# Nanobody design against a periplasmic divalent cation tolerance protein

The target is the periplasmic divalent cation tolerance protein of Myceligenerans xiligouense.

Target sequence: MEGRADPGLVQVTSMFDDEAAALELAEGAVQARLAASAQVEGPITSVYRLEGEIHREREWRLVLKTRPALVDHLVLHVRALHTCDVPEIIVTPIVGAGIEYAAWATGGHDEPTRRTARSPGALS

Starting nanobody, numbered sequentially rather than by an antibody scheme: QVQLQESGGGLVQPGGSLRLSCAASGDINRLLFSGWYRQSPGKQRELVATIDQAGTAEHVYSVKGRFTISRENAKNAWYLQMNSLKPEDTGVYYCHAITARDDESWGQGTQVTVSS

Modelled complex:
């Protein structure tokens, strides 16, 4: 039964010119259960051509891991914080992950343990 | 899982308004996201608006300021108020819901047509 190694995860990346904005989005996406985890890496140098000129800009990369069913919602959330007409938002398949990591990332990684009595048989 | 039923679509002139309703057969408090997709002629289905359990709403840029999603837990329903409608808003609108465990539900779709 080949092909059962699908980890059930995708990666979403986007670029920001402000580290605080990238971090705020990273924290918000995890808190809203849109992503299992997020990383902000940078600064990095982006090189691109715009209007005939080569530009060099300092940017921060936001990296989000989420389940395929949530991609549309996550992309909408990321898009809402961008101000440009054509932001870089890229969805990349994850073709494999460690079994324990994938289980954590897809299975309820942010739920607190329900509180119960610590000693239910105590003389109380 | 949850069964969804749209209502409120129809024919309207540019600049007009419509209110779509999505009625759910189950407790919507367990839905992680409730939302609306649309499919315009010749295009792929796209997420238009979404609202989470806390009431936080997000809308695609092209409808921001014109469309408003809302949720009414007591009635197991959510809504899309569509104002200042344009011909490019024409399409089939589907309500959609998803749980934290990726259980998705779709409505059958309701036609919205904006033409003079």

All structures here are models, and all effects on binding are computed estimates that no experiment has tested.

## The CDR contacts around target Ala69 and His73

Trial 1 makes the CDR1 mutation F33W in the starting design, which is the initial reference. Binder Phe33 rests against target Leu34, Leu70 and His73. The calculation strongly disfavors the mutation. Trp33 keeps those partners and reaches target Ala32, but binder Thr50 loses its hydrogen bond to target His73, and binder Asp102 slips off target Ala69. Although new contacts appear elsewhere, the larger ring probably disturbs the fit of its neighbors.

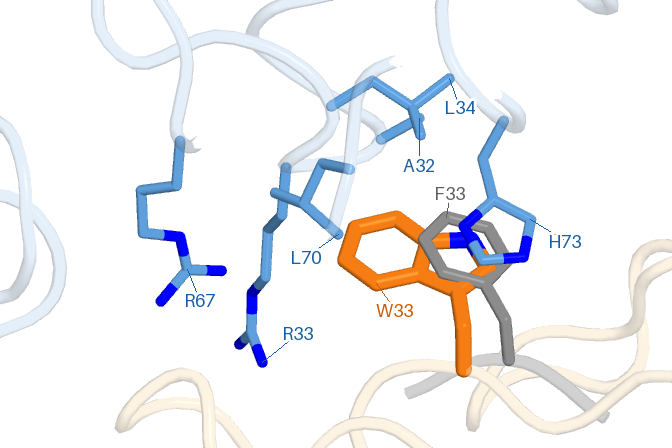
F33W is shown among target Ala32, Leu34, Leu70 and His73, with the old side chain in gray, the new one in orange and the target's residues in blue. In every panel, a dashed line is a polar contact in that particular model; the discussion ignores those that don't recur across predictions.

Trial 2 combines I98F, D102N and E104S in CDR3. Binder Ile98 and Asp102 both contact target Ala69, which binder Glu104 only grazes, and Asp102 forms a salt bridge with target Arg67. The variant underperforms badly in silico. The nanobody adopts a different pose, with Phe98 against target Leu76, Arg79 and Ala80, Asn102 hydrogen-bonded to Arg79, and Ser104 without a steady partner. Added bulk and lost charge may together dislodge the loop, but their effects cannot be separated.

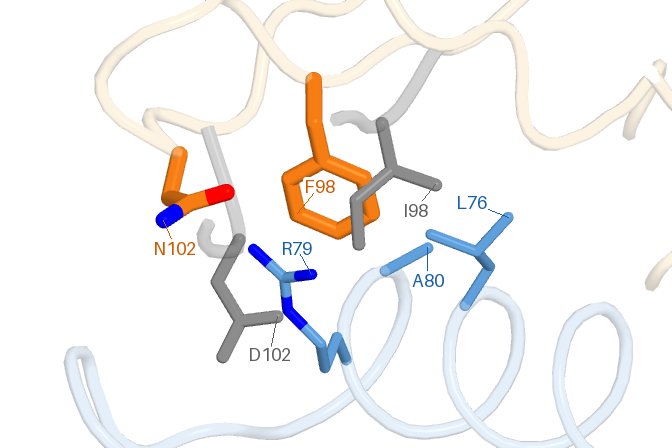
I98F and D102N are shown near target Leu76, Arg79 and Ala80, with the old binder laid onto the new pose.

Trial 3 tests I98T alone, replacing the binder isoleucine that sits on target Ala69. This is predicted to destabilize the complex severely. Thr98 only skims target Arg67, Ala69 and Leu70, and binder Asp102 also loses contact with Ala69. A shorter, more polar side chain seems unable to cover this small nonpolar patch.

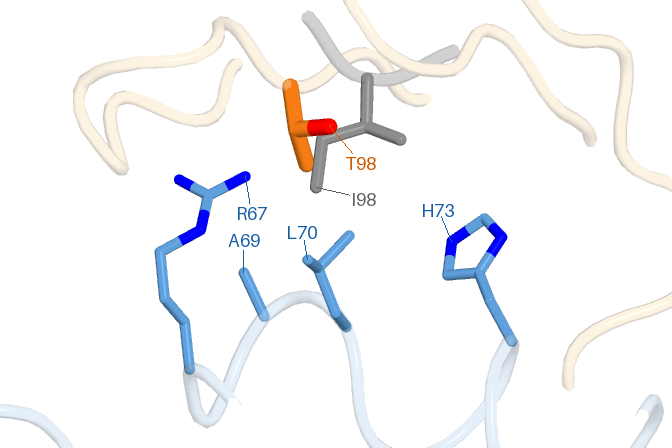
I98T is shown with target Arg67, Ala69, Leu70 and His73.

Trial 4 brings together F33R, T50Y and I98L. Binder Phe33 lies on target Leu34, Leu70 and His73, while Thr50 hydrogen-bonds to that histidine and Ile98 covers target Ala69. The calculation finds little difference, so the starting design remains the reference. Arg33 keeps the phenylalanine's partners and hydrogen-bonds to the backbone of target Ala32 and Arg33. Tyr50 leans on target His73 and Leu76, and Leu98 still covers Ala69. However, binder Leu32 leaves target Arg33, and binder Ala100 loses its backbone hydrogen bond to target Arg67. Gains and losses may simply cancel.

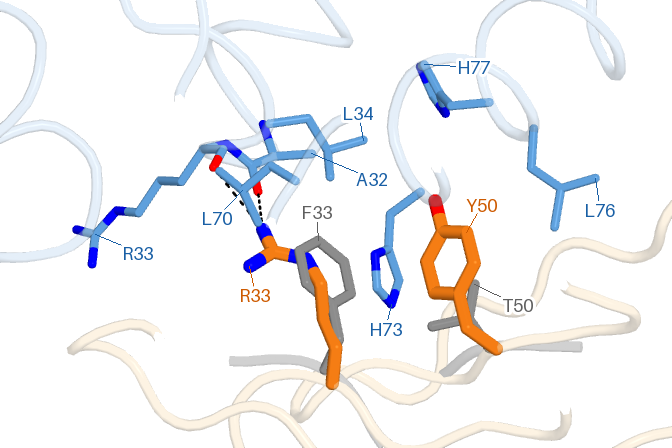
F33R and T50Y are shown with target Ala32, Arg33, Leu34, Leu70, His73 and Leu76.

Trial 5 introduces T50M in CDR2, where the threonine touches and hydrogen-bonds to target His73. The mutation is predicted to stabilize the complex, and this design becomes the reference. Met50 gives up the hydrogen bond but spans target Leu34 and His73, while binder Leu32 and Ile98 both gain contact with target Leu70. Broader nonpolar packing probably outweighs the lost bond.

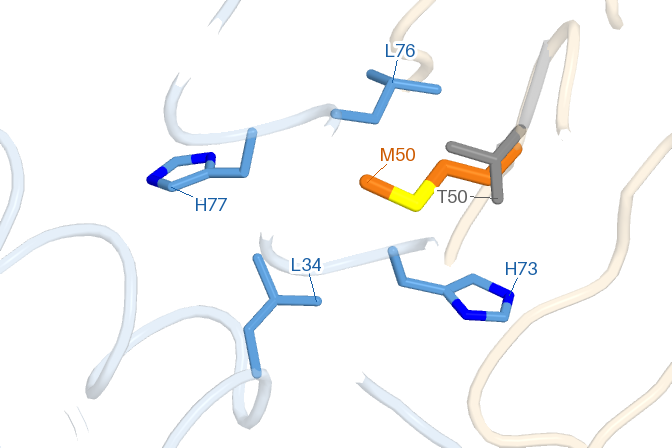
T50M is shown with target Leu34, His73, Leu76 and His77.

## CDR1, CDR3 and the target loops around Arg33 and Arg67

Trial 6 adds R101L, D102T and E104D to the Met50 reference. Binder Arg101 has no steady partner, Asp102 pairs with target Arg67 and touches target Ala69, and Glu104 brushes that alanine. The set is heavily disfavored by the calculation. Leu101 makes only glancing contacts, and Asp104 settles on Ala69 as binder Ile98 leaves it. Backbone hydrogen bonds to Arg67 now come from binder Thr99 and Thr102 instead of Ala100, and the salt bridge is gone. The lost charge pair and rearranged loop contacts are plausible causes, though no mutation is isolated.

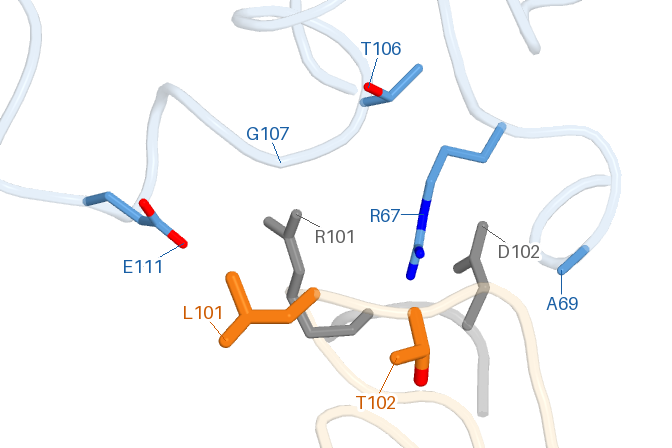
D102T and R101L are shown with target Arg67, Ala69 and Glu111.

Trial 7 makes N29F at a CDR1 position with no steady target contact. In silico, it underperforms the reference by a wide margin. Phe29 finds no partner either, but contacts shift elsewhere. Despite some gains, binder Leu32 leaves target Leu70, binder Ile98 leaves target Ala69, and binder Gln53 loses a hydrogen bond to target Arg33. The effect appears indirect, and the contacts do not show how it arises.

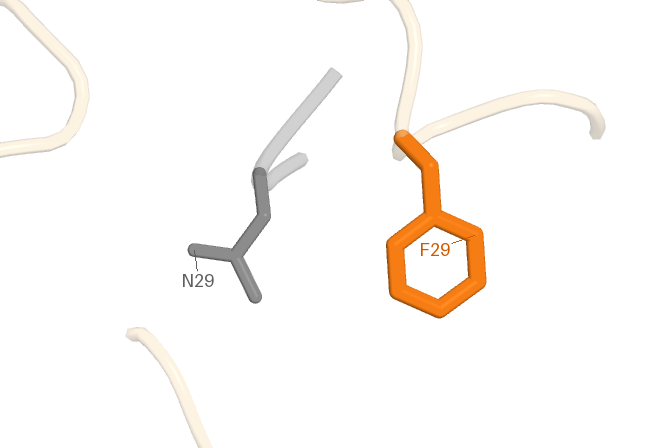
N29F is shown with the old binder laid onto the new pose and no target residue close enough to draw.

Trial 8 combines L32F, D102Y and E104T. Binder Leu32 contacts target Arg33 and Leu70, Asp102 holds the salt bridge to target Arg67, and Glu104 lies at the edge of target Ala69. Together the mutations are predicted to destabilize the complex. Phe32 keeps only Arg33, and Thr104 stays peripheral. Tyr102 lies against Arg67 and Leu70 and hydrogen-bonds to target Asp110. That seems a poor exchange for the salt bridge, especially as binder Ile98 loses Ala69 and binder Ala100 loses its bond to Arg67, but each mutation's share is unknown.

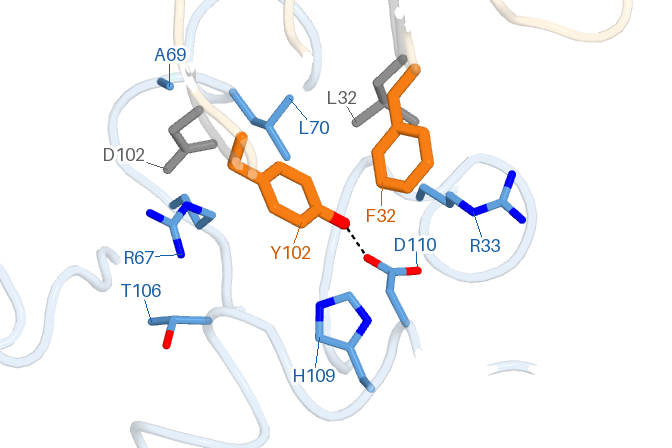
D102Y and L32F are shown with target Arg33, Arg67, Ala69, Leu70 and Asp110.

Trial 9 tests L31F in CDR1, where the leucine makes no lasting contact with the target. The variant outperforms the reference in silico and replaces it. Phe31 also stays off the target. Elsewhere, binder Arg101 gains a salt bridge to target Asp110, while binder Leu32 and Gln53 lose their respective contacts with target Leu70 and Arg33. The ring might influence loop shape, but these contacts do not clearly explain the gain.

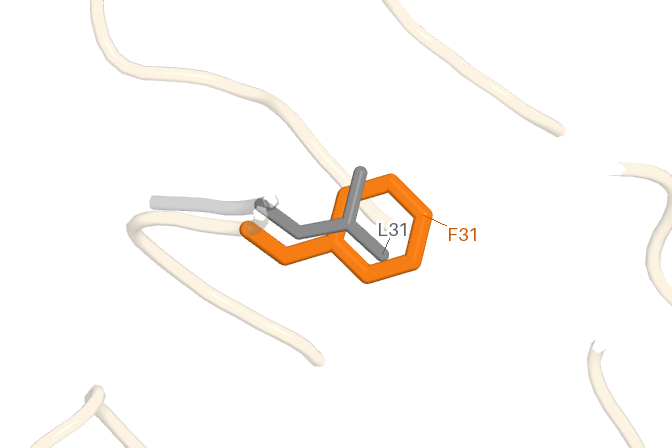
L31F is shown with no target residue close enough to draw.

Trial 10 applies N29F to the reference now carrying Phe31 and Met50, in which binder Asn29 still has no steady partner. Predicted stability is essentially unchanged, and the mutation is not kept. Phe29 remains away from the target, and the salt bridge from binder Arg101 to target Asp110 disappears. The contrast with trial 7 suggests that the cost of N29F depends on the surrounding CDR1 sequence.

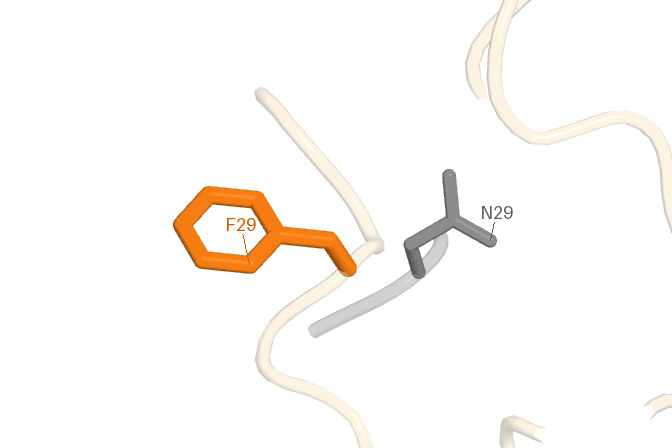
N29F is shown without target residues, as none lies close enough.

Trial 11 makes R101H, replacing the binder arginine paired with target Asp110. The calculation neither favors nor disfavors it, and the reference stands. His101 touches target Gly108 instead. Either this contact compensates or the salt bridge contributes little.

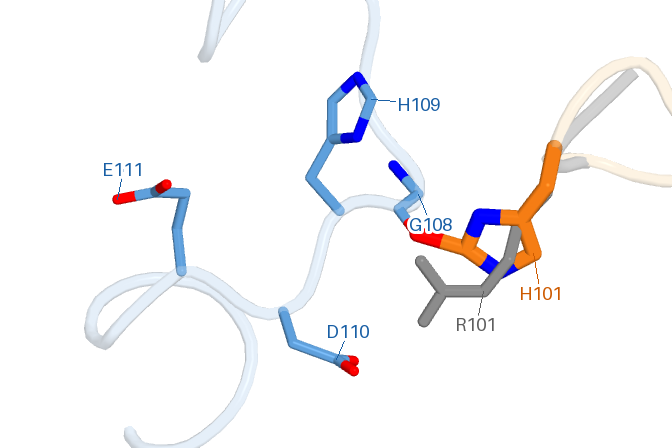
R101H is shown with target Gly108, His109, Asp110 and Glu111.

Trial 12 shortens the same partner of target Asp110 with R101S. The variant performs on a par with the reference in silico and is not carried forward. Ser101 has no steady target contact, so compensation is an unlikely explanation. The salt bridge appears dispensable, perhaps because water solvates these charges about as well as they satisfy each other.

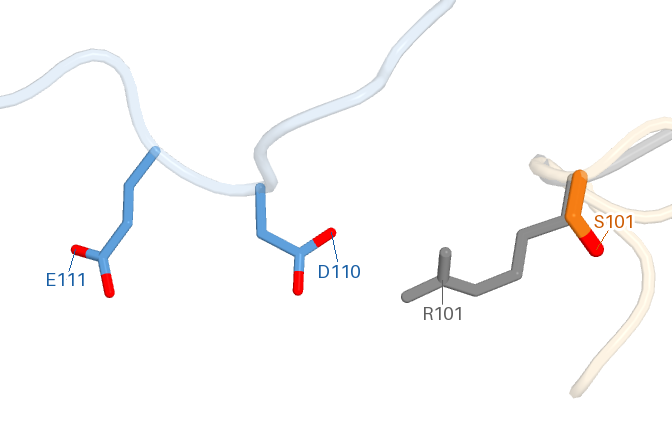
R101S is shown with target Asp110 and Glu111.

Trial 13 groups H59K, H96K and D102Y. Binder His59 and His96 lightly touch target Leu76 and His73, respectively, while Asp102 contacts target Ala69 and pairs with target Arg67. The calculation disfavors the combination. Both lysines stay marginal, and Tyr102 rests on target Arg67, Leu70 and Gly108 without a charge pair. Binder Ala100 loses its bond to Arg67, and binder Arg101 its salt bridge. The parallel with trial 8 suggests that tyrosine is a poor substitute for Asp102, although the lysines may also contribute.

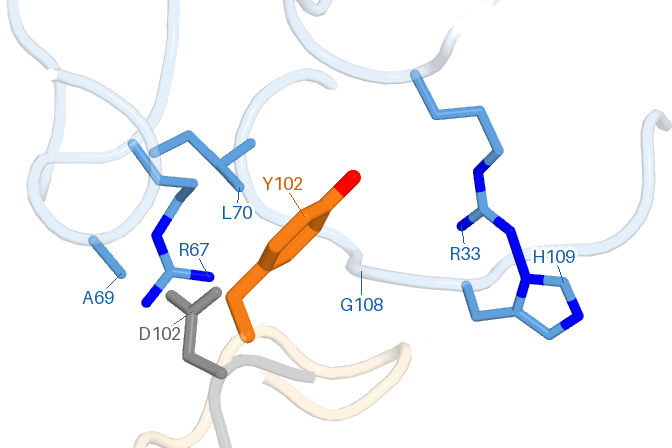
D102Y is shown with target Arg67, Ala69, Leu70 and Gly108.

## CDR2 and the target helix at His73, Leu76 and His77

Trial 14 combines M50D, D52A and E58A. In the current reference, binder Met50 contacts target Leu34, His73, Leu76 and His77. Binder Asp52 has no steady partner, and Glu58 lies along Leu76 and His77, hydrogen-bonding to the latter. The set is favored by the calculation and becomes the reference. Asp50 hydrogen-bonds to both histidines, Ala58 still touches Leu76 and His77, and Ala52 grazes target Ala32. Binder Leu32 regains target Leu70, and binder Tyr61 reaches target Arg79. A carboxylate suits histidine donors, and removing the nearby acids may make room for it and limit repulsion, but the gain belongs to the group.

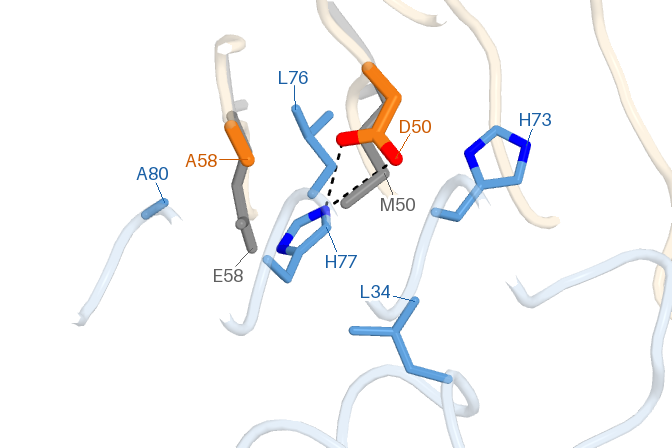
M50D and E58A are shown with target Leu34, His73, Leu76 and His77.

Trial 15 makes A58R, enlarging the binder alanine that lies against target Leu76 and His77. This variant underperforms in silico. Arg58 keeps the same partners, but binder Asp50 loses its hydrogen bond to His77 and binder Tyr61 loses target Arg79. The long cationic side chain probably crowds the site or draws the aspartate out of position.

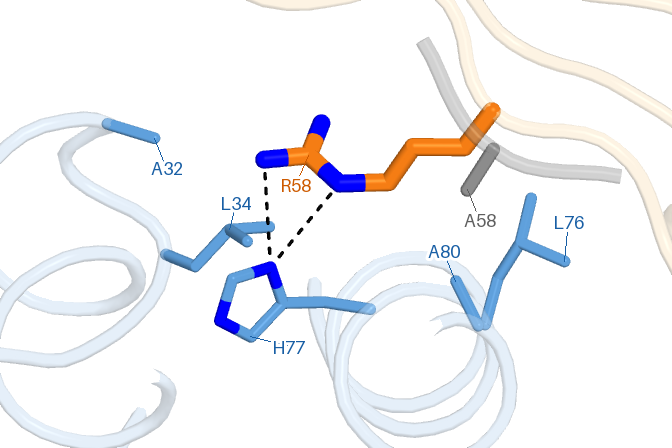
A58R is shown with target Leu76, His77 and Ala80.

Trial 16 introduces T56I, where the binder threonine just reaches target His77. The calculation shows no clear preference, and the reference is retained. Ile56 is equally peripheral, which probably explains the indifference, although binder Phe33 loses contact with target Leu70.

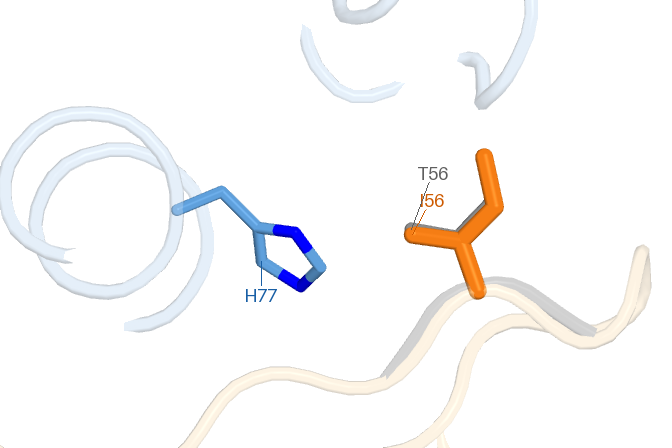
T56I is shown with target His77.

## The whole interface

The best design comes from trial 14. It differs from the start by L31F, T50D, D52A and E58A, far outperforms it in silico, and has a confidently predicted interface.

Final sequence: QVQLQESGGGLVQPGGSLRLSCAASGDINRFLFSGWYRQSPGKQRELVADIAQAGTAAHVYSVKGRFTISRENAKNAWYLQMNSLKPEDTGVYYCHAITARDDESWGQGTQVTVSS

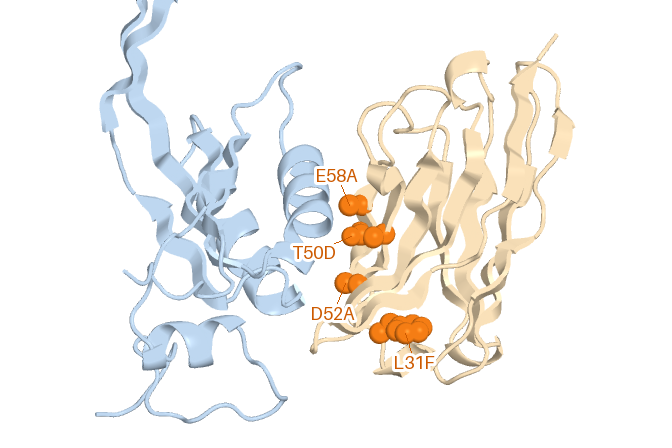
The whole final complex is shown with the target in pale blue, the binder in pale orange and the side chains that differ from the start as orange spheres.

The predictions favor a binder that covers the target helix from Ala69 to Arg79 with nonpolar side chains and a few well-placed polar groups. Binder Leu32, Phe33 and Ile98 gather around target Leu70, with Ile98 also covering Ala69. In the framework, Tyr37 hydrogen-bonds to target Asp72, Leu47 lies on target Asp72, His73 and Leu76, and Tyr61 meets target Arg79, though none of these binder positions is varied.

Acidic residues are favored at binder position 50, facing target His73 and His77 with alanines at binder positions 52 and 58, and at position 102, facing target Arg67 alongside the backbone of binder Ala100. Every variant lacking Asp102 is disfavored, although each carries other mutations. Binder Phe31 is favored without steady target contact, while positions 56 and 101 tolerate the substitutions tried.

The calculations argue against tryptophan at binder position 33, a small polar residue such as threonine at 98, arginine at 58 and giving up the charge at 102. Phenylalanine at 29 is neutral at best. New contacts tend not to help predicted binding when they cost the nonpolar cover on target Ala69 or the acidic partners of target Arg67 and His77.